Engineer: The target is diphthamide biosynthesis protein 3, and the binder is an antibody Fv. Nothing here has been tested at the bench: the structures, and every effect on binding, are a model's predictions. Residues are numbered sequentially along each chain.
Target sequence: MSDDEGISIYDEVEIEDMTFDEAMGVYQFPCPCGDKFQITLEDLLDEQDIAVCPSCSLMIRVIFDLDDLPKPPTSGASGGQVPITA
Starting binder, heavy-chain and light-chain: VH: EVQLVESGGGLVKPGGSLRLSCAASGFTFEDYSMSWVRQTPEKRLEWVATINNIGDITYFPDSVQGRFTISRDNAKNSLYLQMNSLRAEDTAVYYCARITFEKKSPTLDSWGQGTTVTVSS VL: DIVMTQTPLSLSVTPGQPASISCKSSQSLVHSNGNNALNWYLQKPGQSPQLLIYLASNRFSGVPDRFSGSGSGTDFTLKISRVEAEDVGVYYCLQTTNKNLTFGGGTKVEIK

In silico complex, binder last:
Amino acid sequence: MSDDEGISIYDEVEIEDMTFDEAMGVYQFPCPCGDKFQITLEDLLDEQDIAVCPSCSLMIRVIFDLDDLPKPPTSGASGGQVPITA
Amino acid sequence: EVQLVESGGGLVKPGGSLRLSCAASGFTFEDYSMSWVRQTPEKRLEWVATINNIGDITYFPDSVQGRFTISRDNAKNSLYLQMNSLRAEDTAVYYCARITFEKKSPTLDSWGQGTTVTVSS
Amino acid sequence: DIVMTQTPLSLSVTPGQPASISCKSSQSLVHSNGNNALNWYLQKPGQSPQLLIYLASNRFSGVPDRFSGSGSGTDFTLKISRVEAEDVGVYYCLQTTNKNLTFGGGTKVEIK
């Protein structure tokens, strides 16, 4: 559940304009502070849409369609884990 | 001491172009986002452009989107504003300003002295 | 855009007396960390704006303690406990909660 009542959103960003880091499992977008906004795929699948910059606490709303996200494979229970490192 | 010095202002006809520069010193320029803010003859302050520290993200208000471009050269400690298709309402004093995030949310903590742009027939 | 409304438009103050300036925003300025992204500036005659207050209530370096900021959410106040001649000029609020930075219209402070 995304809730911006009482909390301001710096920008709204389409998910196709974000970069997905497969090693960390996060979507990223450049922040004006020099760091990056981050949100995990797990959070997006849980219908969270706020990405926060860890350095300056600015927030963006990620615009996405839940049906367009990568989904964990249901037939691949062992394949449902995404290795972060080799 | 933080210093920001704007230059490149002048008189230009509507539809013309002008490039402003801002020379920065007294701080590590490449660590800071920068903005241009203008002050109209009516003394209103209007934000004009923002660029992040490495220059890969930029923001503009609708009033200048597509006409103005912001850029920086971190090797030269310089910030630029390219203004195209100038209109009478772009007449203003243009300030460059430093954005700090290192303690708090974004704020414009240092401003230059400004350079005047007059757009008139 | 977040609209910033300042009142009064001008203020004439007897030296040594307090002054109070209001800034209201059309939307909340609260960060996720509870801070308010509201800044106050003074532009003295013939000068560029200078930062006085950031995050609604923090005095910037070198700013005298007669300046104080307060407020939260959408309603903010700048107070000058004892106005001095050097305090004349135009005061502006600025919100920095989103990429579309917006200033209040300004409040001119004069000594009468």

Engineer: Start with heavy-chain Ser33→Gly + Asn53→Met + Tyr59→Trp and light-chain Asn98→Asp. In the parent, Ser33 hydrogen-bonds to the backbone of target Pro32, Asn53 grazes Pro32 and Gly34, Tyr59 packs against Tyr10 and Pro32, and Asn98 sits against Tyr10. Weaker or stronger?

Analyst: Weaker, by a wide predicted margin, so the parent stays. The model finds no trustworthy placement for the variant, so no new contacts can be read. One likely factor is that glycine has no side chain to make Ser33's hydrogen bond.

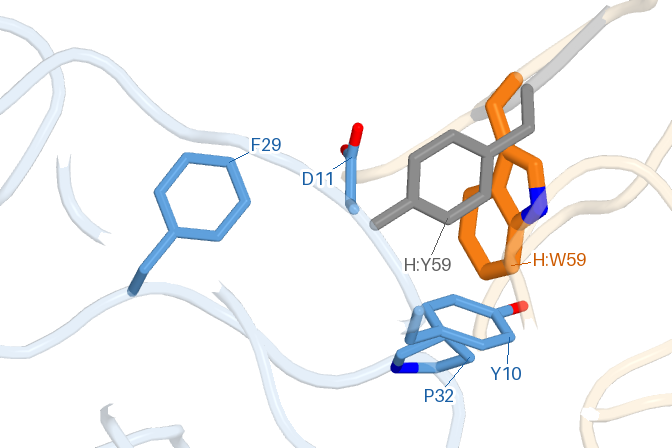
Heavy-chain Tyr59→Trp laid onto the parent's pose, with the old side chain gray, the new one orange, and target Tyr10, Asp11, Phe29 and Pro32 blue. Throughout, dashed lines are the polar contacts of just the one model drawn; some don't hold up in repeat predictions, and the text doesn't count them.

Engineer: Next, heavy-chain Asn53→Ser + Pro106→Met and light-chain Leu29→Ser + Val30→Tyr. Pro106 packs on target Leu58, Leu29 brushes Ser8, and Val30 pairs with Ser8 backbone to backbone. Tell me plainly whether this helps or harms binding.

Analyst: Harms, in the prediction, though not among the most severe drops possible. The parent is kept. The variant's pose is too uncertain to show contacts. Tyrosine is much larger than valine, so crowding near Ser8 is a possible reason.

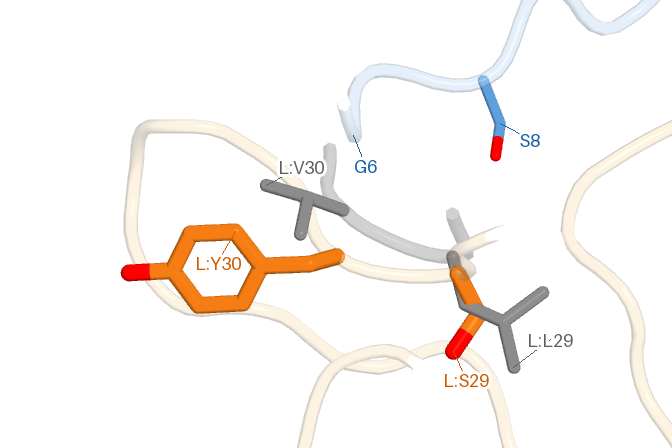
Light-chain Val30→Tyr and Leu29→Ser beside target Gly6 and Ser8.

Engineer: Now heavy-chain Tyr59→His with light-chain Ser32→Asp + Asn98→His. Ser32 packs on target Met59; Tyr59 and Asn98 both touch Tyr10. Is the variant an improvement over the parent?

Analyst: No, it's a large step backward by prediction, and nothing carries forward. Again there is no reliable pose. Asp32 would put a charge near the greasy side chain of Met59, which plausibly costs something.

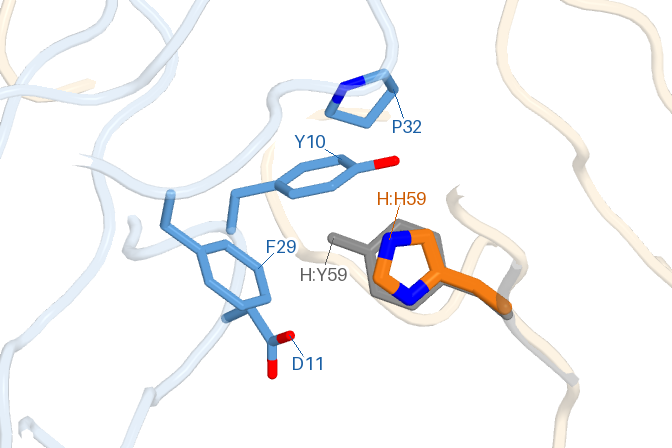
Heavy-chain Tyr59→His laid onto the parent's pose, near target Tyr10, Asp11, Phe29 and Pro32.

Engineer: Take heavy-chain Ser33→Ile with light-chain Ser28→Gln + Val30→Glu + Lys99→Tyr. Ser28 hydrogen-bonds to Gly6 and Ser8. Lys99 pairs with Tyr10 through the backbone, packs on Tyr10 and Asp11, and forms a salt bridge with Asp11. Does this strengthen binding?

Analyst: No, predicted binding gets much weaker, and the parent holds. The new contacts can't be resolved. Tyrosine carries no positive charge to answer Asp11, so losing the salt bridge is a likely contributor.

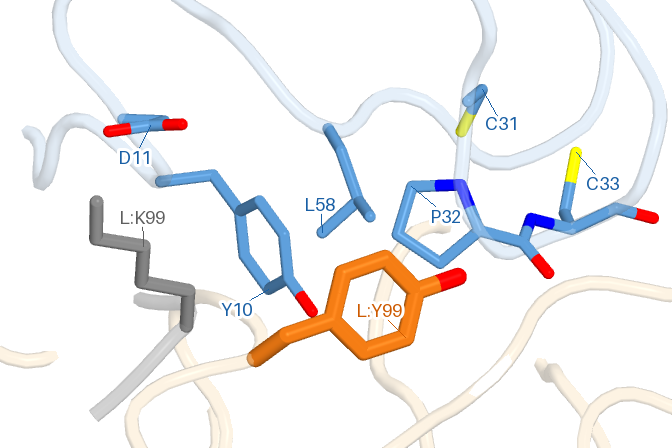
Light-chain Lys99→Tyr laid onto the parent's pose, with target Tyr10, Asp11, Pro32 and Leu58 among the residues drawn.

Engineer: Then heavy-chain Asp56→Asn + Tyr59→Val + Phe101→Ile. Asp56 only skims target Pro30, while Phe101 packs on Pro32, Cys33, Cys56 and Leu58. Does binding rise?

Analyst: No, it falls steeply in the prediction. The parent is unchanged, and the variant has no dependable pose. Two aromatic rings disappear together, which probably leaves less surface against the target, but their shares can't be separated.

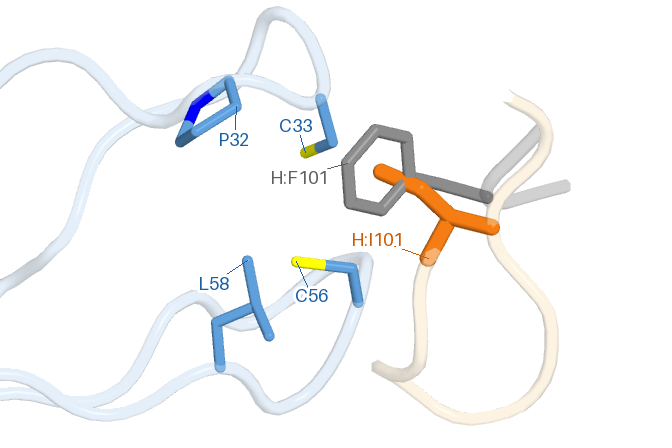
Heavy-chain Phe101→Ile laid onto the parent's pose, near target Pro32, Cys33, Cys56 and Leu58.

Engineer: Heavy-chain Tyr59→Ile with light-chain Ser32→Leu + Asn98→Ser. The old residues touch Tyr10 and Pro32, Met59, and Tyr10, in that order. Characterise the outcome.

Analyst: Strongly impaired binding, as modelled, so the parent remains. No contacts can be assigned with confidence. Isoleucine is greasy but has neither tyrosine's ring nor its hydroxyl, a plausible weakness at position 59.

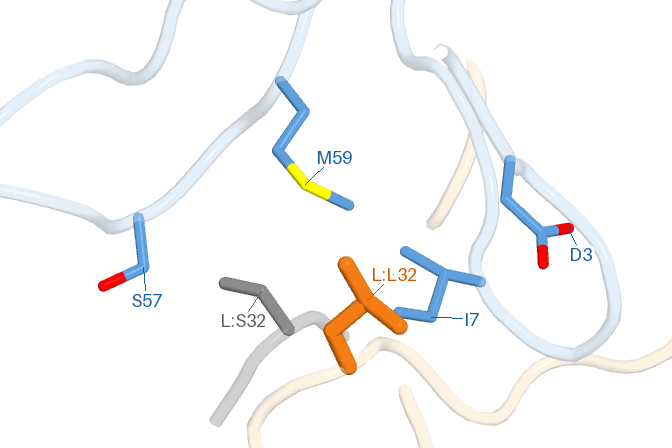
Light-chain Ser32→Leu laid onto the parent's pose, near target Asp3, Ile7, Ser57 and Met59.

Engineer: Heavy-chain Ser33→Ala + Asn52→Val + Asn53→Leu + Phe101→Tyr. Ser33 and Asn52 both meet target Pro32, and Phe101 covers Pro32, Cys33, Cys56 and Leu58. Weaker or stronger?

Analyst: Weaker, and predicted to be far so. None of the four is adopted, and the model can't settle on a pose. Alanine lacks the hydroxyl behind Ser33's hydrogen bond, which may be part of the loss.

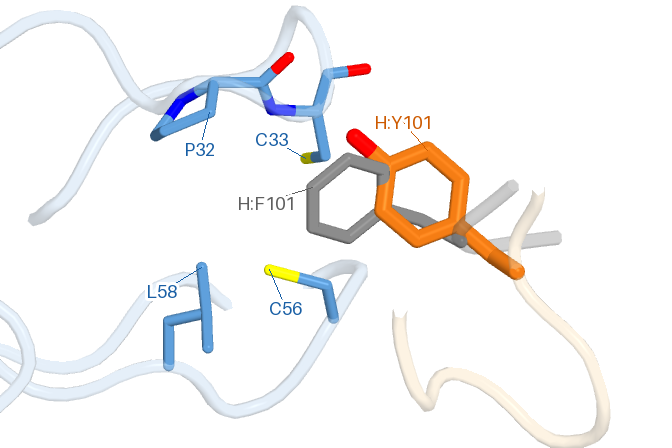
Heavy-chain Phe101→Tyr laid onto the parent's pose, near target Pro32, Cys33, Cys56 and Leu58.

Engineer: Heavy-chain Ser33→Lys + Asn53→Leu with light-chain Ser32→Gln + Asn98→Tyr. In the parent these sites meet Pro32, Pro32 with Gly34, Met59, and Tyr10. Does it help or harm?

Analyst: Harms, heavily, according to the model. The parent stands, and the new interface is unresolved. Lysine is far larger than serine and charged, so it may fit poorly beside Pro32.

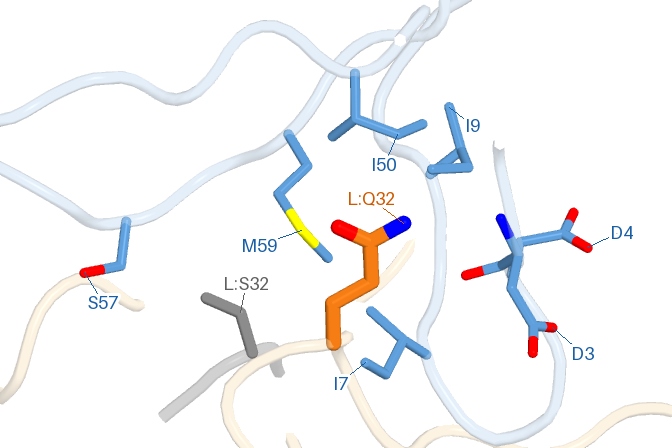
Light-chain Ser32→Gln laid onto the parent's pose, with target Ile7, Ile9, Ser57 and Met59 among the residues drawn.

Engineer: Heavy-chain Tyr59→Met with light-chain Leu29→Thr + Asn98→Phe. Tyr59 still packs on Tyr10 and Pro32, Leu29 brushes Ser8, and Asn98 touches Tyr10. Is this an improvement?

Analyst: No, it's a marked predicted step backward, and the parent is retained. The pose is again unreliable. Methionine is flexible and greasy but not aromatic, so it may be a poor stand-in for Tyr59.

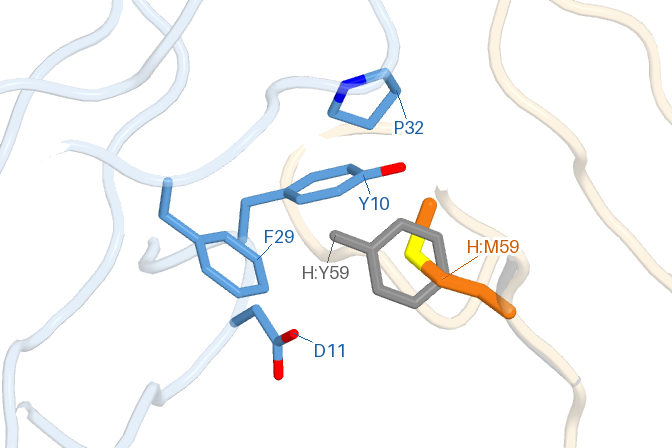
Heavy-chain Tyr59→Met laid onto the parent's pose, near target Tyr10, Asp11, Phe29 and Pro32.

Engineer: Heavy-chain Asn52→Leu + Pro106→Ile with light-chain Thr97→Ile + Asn98→Met. Asn52 packs on Pro32, Pro106 on Leu58, Thr97 on Ser8, and Asn98 on Tyr10. Does this strengthen binding?

Analyst: Yes, predicted binding strengthens greatly, and all four mutations enter the new parent. Leu52 now covers Pro30 and Pro32, and Ile106 reaches Pro32, Cys33 and Cys56. Ile97 stays on Ser8, while Met98 only lightly touches Ile9 and Tyr10. Elsewhere, heavy-chain Ile54 gains Pro30, and Phe101 trades Pro32 and Leu58 for Ser55. Greasier side chains probably suit this proline-and-cysteine patch, though the four can't be credited separately.

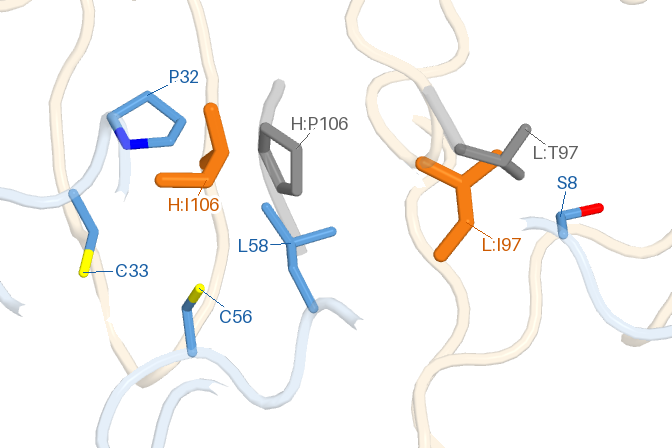
Heavy-chain Pro106→Ile and light-chain Thr97→Ile, near target Ser8, Pro32, Cys33, Cys56 and Leu58.

Engineer: From that parent, heavy-chain Ser33→Met + Leu52→Phe + Ile57→Met and light-chain Ile97→Val. Ser33 bonds to and packs on Pro32, Leu52 covers Pro30 and Pro32, Ile57 packs on Phe29 and Pro30, and Ile97 on Ser8. Does binding rise?

Analyst: No, it falls sharply by prediction, and the parent is kept. Phe52 adds Cys31, and the other three keep their packing, but the whole pose shifts. Heavy-chain Tyr59 leaves Tyr10, and Ile54 leaves Pro30. Met33 cannot make Ser33's hydrogen bond, a likely part of the cost.

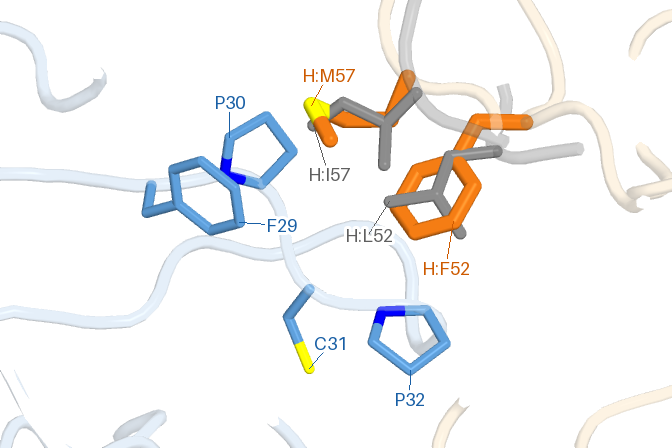
Heavy-chain Leu52→Phe and Ile57→Met, near target Phe29, Pro30, Cys31 and Pro32.

Engineer: Heavy-chain Ile57→Arg + Ile99→Val + Phe101→Tyr with light-chain Asn33→Leu. Ile57 packs on Phe29 and Pro30, Ile99 grazes Pro32, Phe101 packs on Cys33, Ser55 and Cys56, and Asn33 hydrogen-bonds to Ser57. Characterise the outcome.

Analyst: Impaired binding, a plain predicted loss, so the parent stays. Arg57 gains a hydrogen bond to Asp17's backbone but leaves Pro30. Tyr101 keeps its packing and adds a bond to Ser55's backbone. Leu33 only packs on Ser57, being unable to hydrogen-bond through its side chain. Tyr59 also loses Tyr10 and Asp11, which may outweigh the gains.

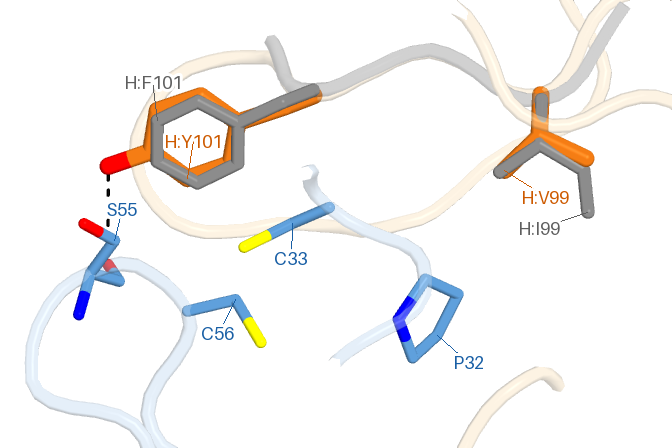
Heavy-chain Phe101→Tyr and Ile99→Val, near target Pro32, Cys33, Ser55 and Cys56.

Engineer: Heavy-chain Asn53→Thr with light-chain Ser32→Ile + Ile97→Thr. Asn53 barely meets Gly34, Ser32 hydrogen-bonds to Ser57 and packs on Met59, and Ile97 packs on Ser8. Weaker or stronger?

Analyst: Weaker, with a large predicted drop, and the parent is unchanged. Thr53 has no steady contact, Ile32 keeps Met59 but loses the Ser57 bonds, and Thr97 still packs on Ser8. Heavy-chain Ile54 leaves Pro30, while Lys104 gains Ser55. These contacts don't account for so large a fall.

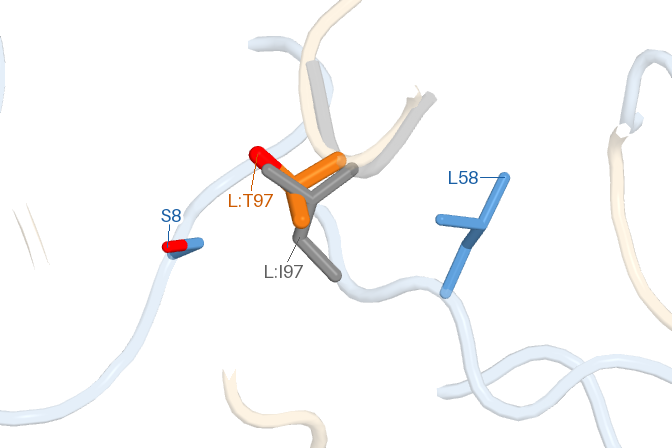
Light-chain Ile97→Thr, near target Ser8 and Leu58.

Engineer: Three in the light-chain: Asn33→His + Met98→Trp + Lys99→Trp. Asn33 bonds to Ser57, Met98 lightly touches Ile9 and Tyr10, and Lys99 holds its salt bridge with Asp11. Help or harm?

Analyst: Harms, severely, in the model's view. The parent remains, and no clear pose emerges. Tryptophan is uncharged, so the attraction to Asp11 is likely lost, as it would be with the earlier tyrosine.

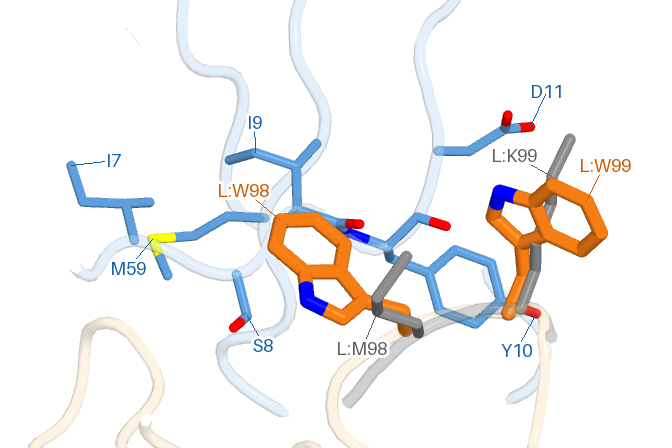
Light-chain Lys99→Trp and Met98→Trp laid onto the parent's pose, with target Ser8, Ile9, Tyr10 and Asp11 among the residues drawn.

Engineer: Heavy-chain Tyr59→Leu + Lys104→Tyr with light-chain Asn33→Leu. Tyr59 now packs on Tyr10 and Asp11 and hydrogen-bonds to Asp11, Lys104 grazes Ser55 and Cys56, and Asn33 bonds to Ser57. Is it an improvement?

Analyst: No, it's predicted to be a long step backward, and the parent holds. The pose can't be trusted. Neither leucine side chain can hydrogen-bond, so the links to Asp11 and Ser57 are probably missed.

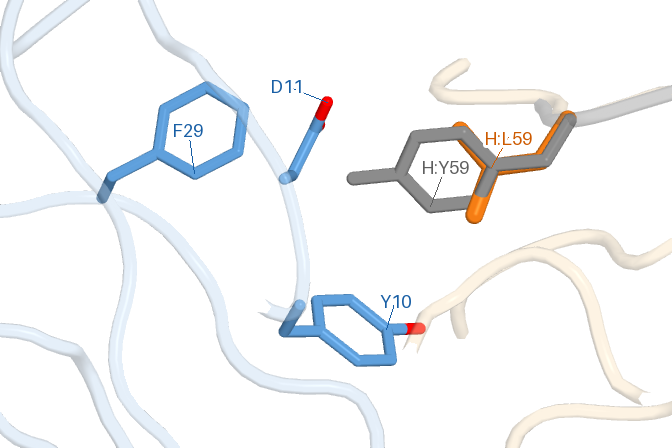
Heavy-chain Tyr59→Leu laid onto the parent's pose, near target Tyr10, Asp11 and Phe29.

Engineer: Heavy-chain Tyr59→Leu again, now with light-chain Ser28→Gly + Thr96→Pro. Ser28's backbone bonds to Ser8, and Thr96 grazes Leu58. Does this strengthen binding?

Analyst: No, predicted binding gets far weaker, and nothing is carried over. Contacts are once more unresolved. Leu59's missing hydrogen bond to Asp11 is a reasonable suspect, but its partners may matter too.

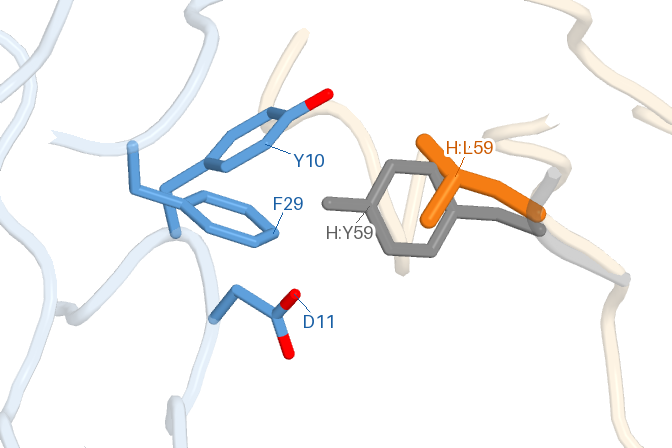
Heavy-chain Tyr59→Leu, from the variant with light-chain Ser28→Gly and Thr96→Pro, laid onto the parent's pose near target Tyr10, Asp11 and Phe29.

Engineer: Heavy-chain Ile57→Val with light-chain His31→Asp + Ile97→Thr. Ile57 packs on Phe29 and Pro30, His31 on Ser57, and Ile97 on Ser8. Does binding rise?

Analyst: Yes, it rises plainly in the prediction, and all three mutations join the parent. Each new residue keeps its predecessor's packing. Around them, Leu52 gains Cys31, Ile54 gains Gly34, and Phe101 regains Pro32 but leaves Ser55; Ile106 gives up Pro32 and Cys33. That is mostly an exchange, so the contacts don't explain the gain.

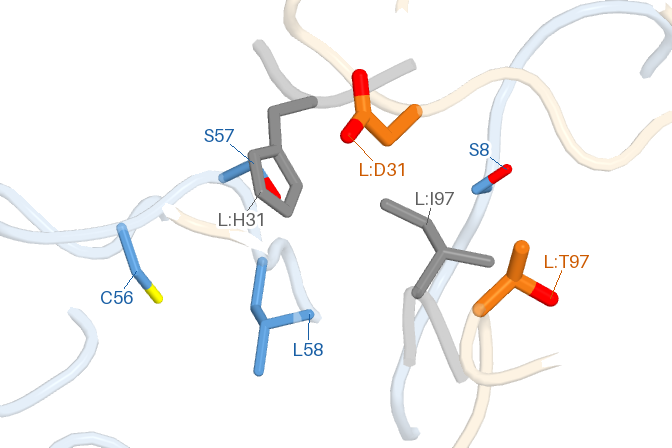
Light-chain Ile97→Thr and His31→Asp, near target Ser8, Cys56, Ser57 and Leu58.

Engineer: Heavy-chain Asn53→Thr + Ser105→Gln with light-chain Ser32→Ile. Asn53 grazes Cys31, Pro32 and Gly34, Ser105 barely meets Ser57, and Ser32 bonds to Ser57's backbone and packs on Met59. Characterise the outcome.

Analyst: Improved binding, a plain predicted gain, and all three are adopted. Gln105 now hydrogen-bonds to Ser57, perhaps because its side chain is longer and polar. Thr53 and Ile32 make only light contacts. Lys104 gains Ser57, Ile106 regains Pro32, and Asp56 packs on Pro30, while Ile54 leaves Pro30 and Gly34.

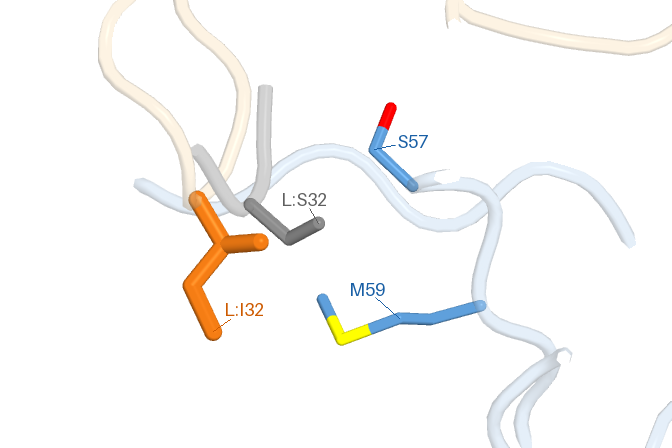
Light-chain Ser32→Ile, near target Ser57 and Met59.

Engineer: Which design is best overall?

Analyst: This last one, predicted to bind far better than the start. It carries heavy-chain Asn52→Leu + Asn53→Thr + Ile57→Val + Ser105→Gln + Pro106→Ile and light-chain His31→Asp + Ser32→Ile + Asn98→Met. Light-chain position 97 is back to its original threonine.
Final binder, heavy-chain and light-chain: VH: EVQLVESGGGLVKPGGSLRLSCAASGFTFEDYSMSWVRQTPEKRLEWVATILTIGDVTYFPDSVQGRFTISRDNAKNSLYLQMNSLRAEDTAVYYCARITFEKKQITLDSWGQGTTVTVSS VL: DIVMTQTPLSLSVTPGQPASISCKSSQSLVDINGNNALNWYLQKPGQSPQLLIYLASNRFSGVPDRFSGSGSGTDFTLKISRVEAEDVGVYYCLQTTMKNLTFGGGTKVEIK

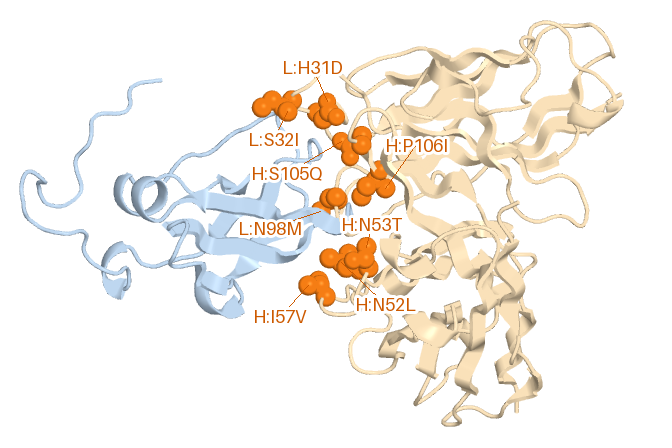
The whole final complex, with the target pale blue, the binder pale orange, and side chains that differ from the start shown as orange spheres.

Engineer: So what does this target want from a binder?

Analyst: The predictions favor two polar anchors on the target's Tyr10–Asp11 stretch: heavy-chain Tyr59, aromatic with a hydroxyl, and light-chain Lys99, positively charged opposite Asp11. Every variant that replaces either one is predicted to be weaker, though always alongside other mutations.

Around Pro30, Pro32, Cys33 and Cys56, they favor greasy side chains: heavy-chain Leu52, Val57, Phe101 and Ile106. Greasiness alone isn't enough, since variants with Val or Phe at 52, or Met at 57 or 106, all fall. Heavy-chain Ser33 should stay small and able to hydrogen-bond to Pro32's backbone; Gly, Ala, Ile, Met and Lys all appear in losing variants. Near Ser57, a polar residue such as heavy-chain Gln105 looks useful.

At light-chain 98, only Met appears in a gain, while Asp, His, Ser, Tyr, Phe and Trp all appear in losses. Other sites depend on context: heavy-chain Thr53 with light-chain Ile32 and Thr97 falls in one parent, yet all three sit in the final design.

What to avoid, then, is removing the charge facing Asp11, trading Tyr59 for a plain greasy residue, or enlarging Ser33. Because mutations are always tried in groups, these remain predicted preferences, not proven single-residue effects.